# Designing a minibinder for an Asgard rRNA methyltransferase

This site mixes charged side chains, many of them arginines, with exposed nonpolar ones, so a binder must cover greasy surface without stranding charges away from water. The target is the probable ribosomal RNA small subunit methyltransferase A of an Asgard archaeon, and the binder is an 85-residue minibinder that meets it mainly through helices 4 and 5.

Target sequence: MSELIIKTRDALLQAGISPRKSLSQNFLINKDVLNRQIKYANLTEEDIVLEIGGGTGLLTEQLAKAAGKVYSIEYDRKLAQYLKRKFHSHNNVTILAGDALKLDYPKVTKFIANLPYHISSPITFRLLDHDFELAIFMYQYEFARRMVAKPRTADYSRLSANLQFQAEVEILERVPRNCFLPMPKVDSALVQIKLRKEELPISKKYYRITSRILFNTKNKFVCSVLYDYFKRIIPKEERIVFKRQLDESLSFAKSRVRELSVEDLVKTTGEIMEFLQASNQLNLLK

Starting binder: MKSPEELLKMSLEELAEYLYRNFGLEEAIKVLKDFVRYVKKNTGMSYQAFDDYMQGLWEFFEEYFGKDDAYEMFRIGLETFEKSR

Every structure and binding outcome here is computed, and none is measured. Each design is made from, and compared with, the best one so far, called the reference. Replacements are always in the binder.

## Helix 5 and the far end of helix 4

The first design, F74A, reads as a large loss for predicted binding. In the reference, binder F74 on helix 5 rests against target S121 and P122. With alanine there, the binder cannot be placed on the target with confidence. A methyl group probably leaves bare the surface that the ring covers.

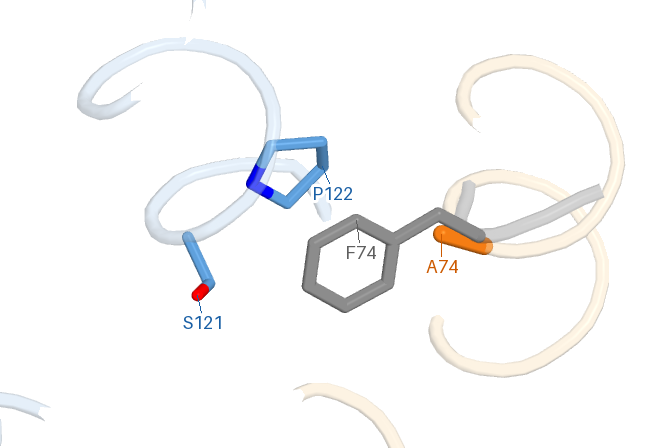
F74A beside target S121 and P122, with the old side chain in gray, the new one in orange and target residues in blue. Only one of the repeated predictions is pictured each time, with dashes for its possible hydrogen bonds; the description keeps to bonds found in a majority of the models.

The next design, E79R, is a predicted regression from the reference. Binder E79, further along helix 5, lies against target H118 and hydrogen bonds to it. The arginine variant has no reliable pose. The longer, positive side chain may be a poor partner for the histidine, or for this generally basic surface.

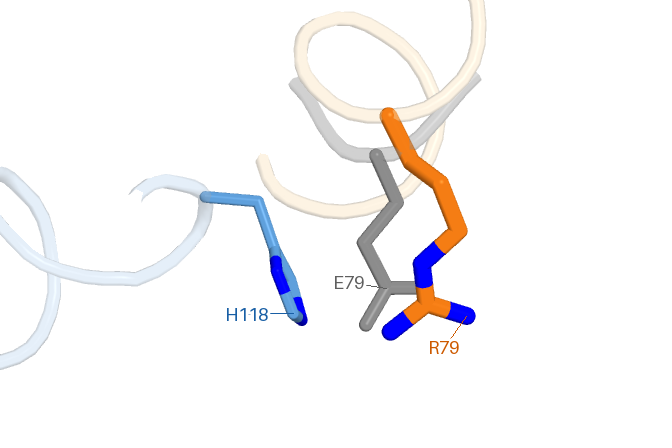
E79R beside target H118.

Introducing E59L is expected to lower binding sharply. Binder E59 on helix 4 lies along target R208 and forms salt bridges with both R208 and R212. Leucine can pair with neither charge, and no trustworthy complex emerges, which suggests that the carboxylate matters here.

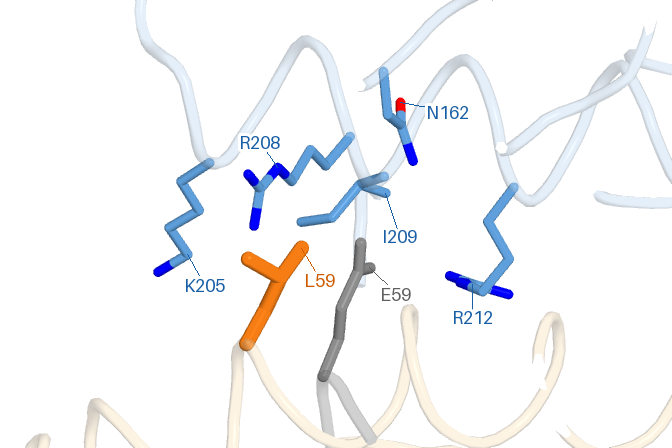
E59L among target N162, K205, R208, I209 and R212.

Think of E79T as a neutral replacement for predicted binding. Threonine still touches target H118 but gives up the hydrogen bond. Elsewhere, binder Q55 gains a hydrogen bond to the backbone of target L159, and binder D52 loses its packing against target R158. The bond to H118 therefore looks dispensable, and the trouble with arginine more likely lies in its charge or bulk. The reference keeps E79.

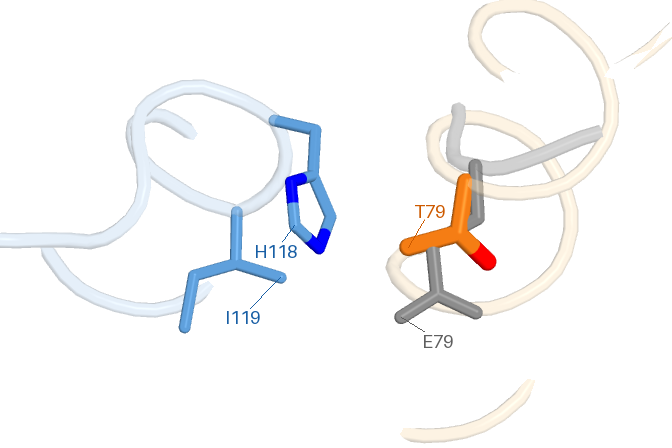
E79T beside target H118 and I119.

The prediction for Y71Q places it far below the reference. Binder Y71 on helix 5 leans on target R126 and hydrogen bonds to target D129. Glutamine can also make hydrogen bonds, yet this design finds no convincing placement. The reach and flat face of the ring are probably what it lacks.

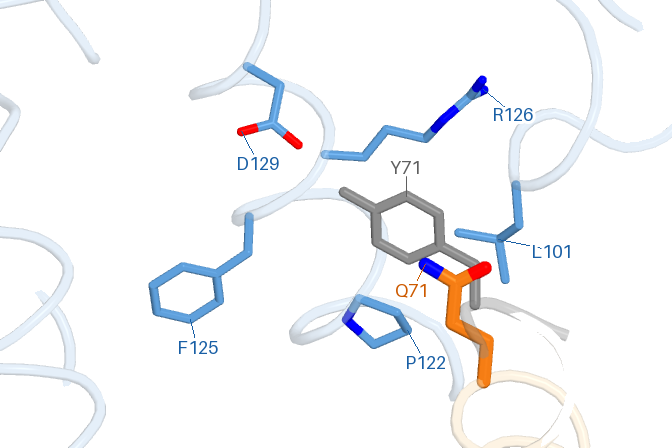
Y71Q among target L101, P122, F125, R126 and D129.

Our calculations indicate that E59Y disfavors complex formation. Tyrosine cannot reproduce the glutamate's salt bridges to target R208 and R212, and the binder's position becomes uncertain. The setback is smaller than with leucine, perhaps because a polar aromatic is a more tolerable neighbor for arginine. Both results point to a preference for negative charge.

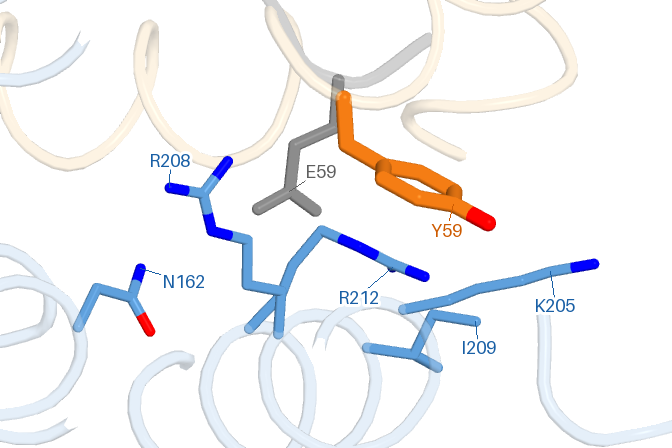
E59Y among target N162, K205, R208, I209 and R212.

## Around target S121 and P122, and out to the rim

Taken together, E13L and D51N read as a large loss for predicted binding. Binder E13 on helix 2 only grazes target K286, whereas binder D51 on helix 4 hydrogen bonds to target S121 and forms a salt bridge with target R146. The design removes both negative charges and yields no dependable pose. The contacts make D51N the likelier cause, but this pair alone cannot separate the two.

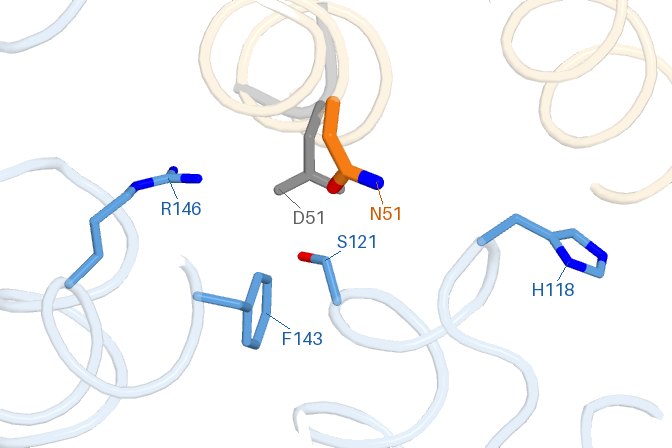
D51N among target H118, S121, F143 and R146.

The design pairing F60Q with F74E is a steep predicted regression from the reference. Binder F60 on helix 4 contacts target R212 and K286, while F74 covers target S121 and P122. With both rings exchanged for polar side chains, the complex cannot be modelled reliably. Burying a carboxylate against proline is plausibly costly, though either replacement could contribute.

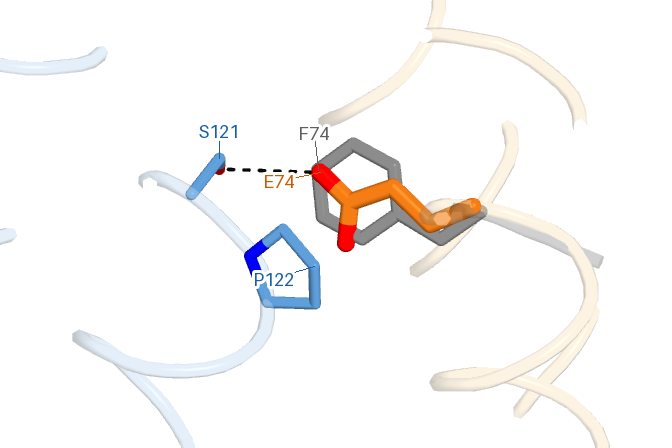
F74E beside target S121 and P122.

Introducing Y71D is expected to weaken binding greatly. Aspartate might seem a natural partner for target R126, but it removes the ring that lies on that arginine and brings a like charge toward target D129. No confident arrangement results. Since neutral glutamine also fares badly, loss of the ring is the simplest shared explanation.

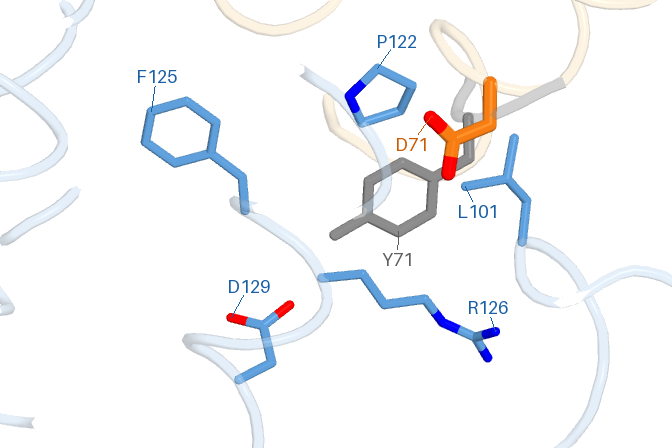
Y71D among target L101, P122, F125, R126 and D129.

## The surface around target F125

Think of F74W as an upgrade to predicted binding. Tryptophan keeps the contacts with target S121 and P122 and also reaches target F125. Nearby, binder Y71 gains packing against F125 and a hydrogen bond to its backbone, and binder D68 gains a salt bridge with target R126. Binder D52 loses its packing on target R158, and binder E59 its salt bridge with target R208.

Set beside the alanine result, this suggests that position 74 rewards broad nonpolar coverage. The W74 design becomes the reference.

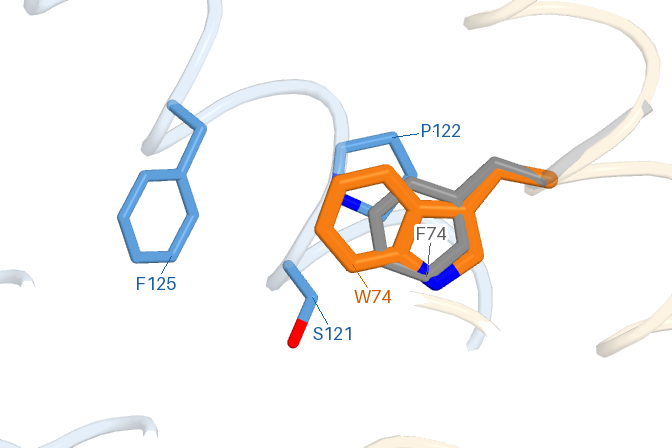
F74W beside target S121, P122 and F125.

The prediction for Q55L places it above this new reference. Binder Q55 on helix 4 sits against target F125 and R158, and leucine keeps both contacts while adding target L159. The glutamine makes no hydrogen bond to the target in the reference, so a nonpolar side chain probably suits these neighbors better than an amide does.

Target R146 also gains hydrogen bonds from binder Q48 and packing from binder D51. The salt bridge from binder D68 to target R126 goes, as do the contacts of binder E13 with target K286. The reference now carries L55 and W74.

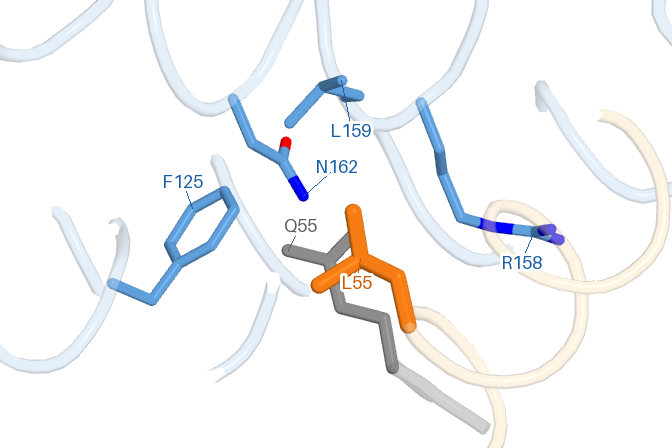
Q55L among target F125, R158, L159 and N162.

## Between target S121 and R146

Our calculations indicate that D51E strongly disfavors complex formation. Glutamate keeps the aspartate's hydrogen bond to target S121 and salt bridge with target R146, but it packs against target F143 instead of R146. Around it, R146 loses its hydrogen bonds with binder Q48 and its salt bridge with binder D52. The extra methylene seems to disturb the surrounding polar network even though the charge is unchanged.

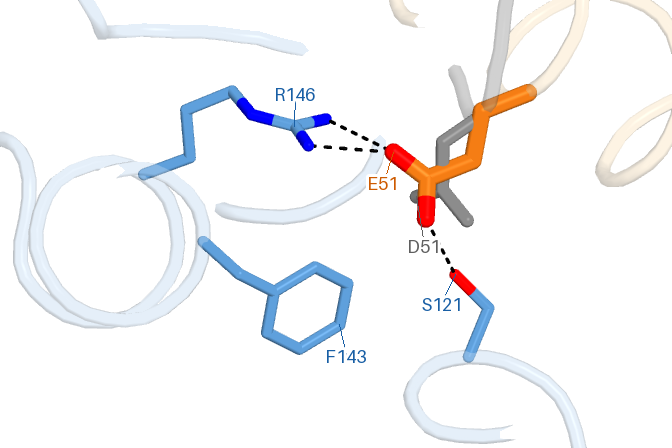
D51E among target S121, F143 and R146.

On its own, D51N reads as a large loss for predicted binding. Asparagine is about the size of aspartate but cannot form the salt bridge with target R146, and the design has no reliable bound structure. This replacement is thus damaging without E13L. Read with D51E, it suggests that position 51 needs both the charge and the short reach.

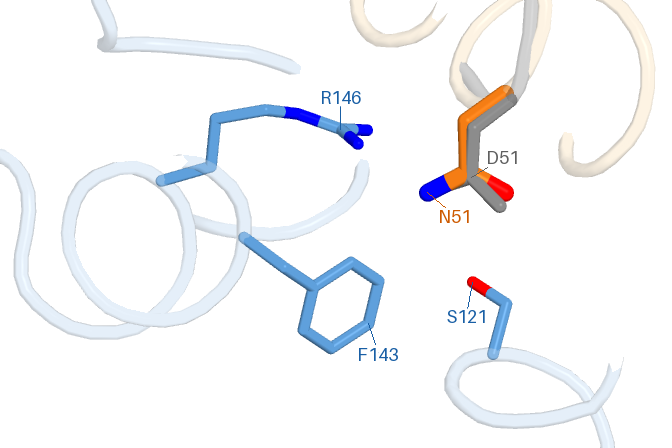
D51N laid onto the earlier design's pose, with target S121, F143 and R146.

## The two ends of helix 4

The design combining Y47F and F60V is a predicted improvement on the reference. Binder Y47 hydrogen bonds to the backbone of target Y117, whereas phenylalanine, lacking the hydroxyl, settles against target H118. At position 60, valine keeps the contact with target R212 using a smaller side chain.

Binder E13 gains a salt bridge with R212 and a contact with target Y229. Binder E59 loses its bridge to R212 but gains a hydrogen bond to target N162, and binder K67 loses its bridge to target D129. Valine may give R212 room to change partners, or the new ring contact may matter more, but neither replacement is tested alone. Both are carried forward.

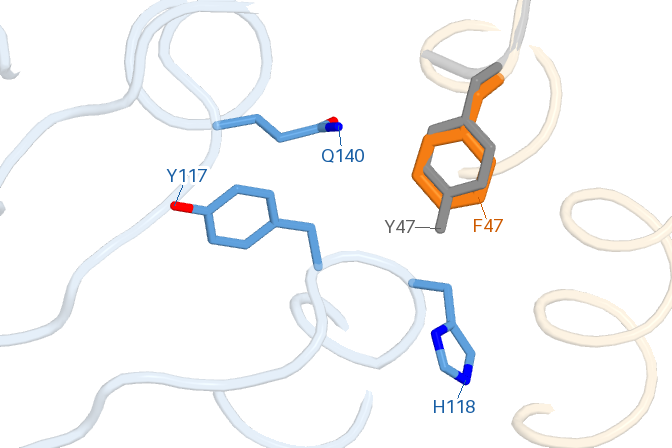
Y47F beside target Y117, H118 and Q140.

## The whole interface

The best design overall carries Y47F, Q55L, F60V and F74W. It is predicted to bind far better than the starting binder, and its interface is modelled with confidence.

Final binder: MKSPEELLKMSLEELAEYLYRNFGLEEAIKVLKDFVRYVKKNTGMSFQAFDDYMLGLWEVFEEYFGKDDAYEMWRIGLETFEKSR

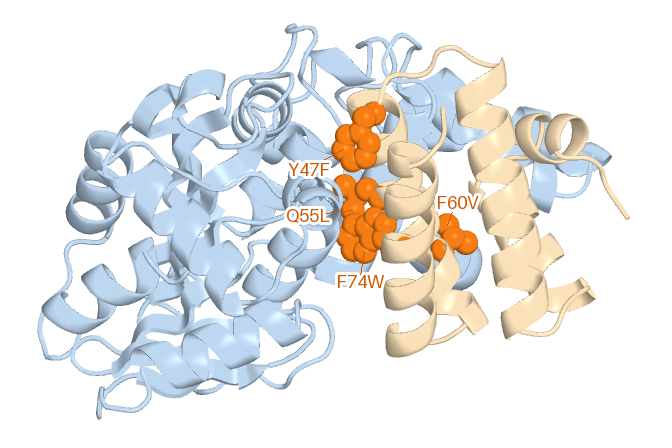
The final complex, with the target in pale blue, the binder in pale orange and the side chains that differ from the start as orange spheres.

The predictions favor a nonpolar center over target P122, F125 and L159, supplied by tryptophan at binder position 74, leucine at 55 and the tyrosine ring at 71. Around it, they favor acids facing the target's arginines: aspartate specifically at 51 for R146, and glutamate at 59 near R208 and R212. Binder Q48, D52, W58, R75 and L78 also line the modelled interface, although no design varies them.

The edges appear more forgiving. Binder position 79 accepts glutamate or threonine, and phenylalanine at 47 with valine at 60 is favored as a pair. The predictions argue against shrinking 74 to alanine, exchanging the ring at 71 for a smaller polar group, neutralizing 51 or 59, lengthening 51, or placing arginine at 79.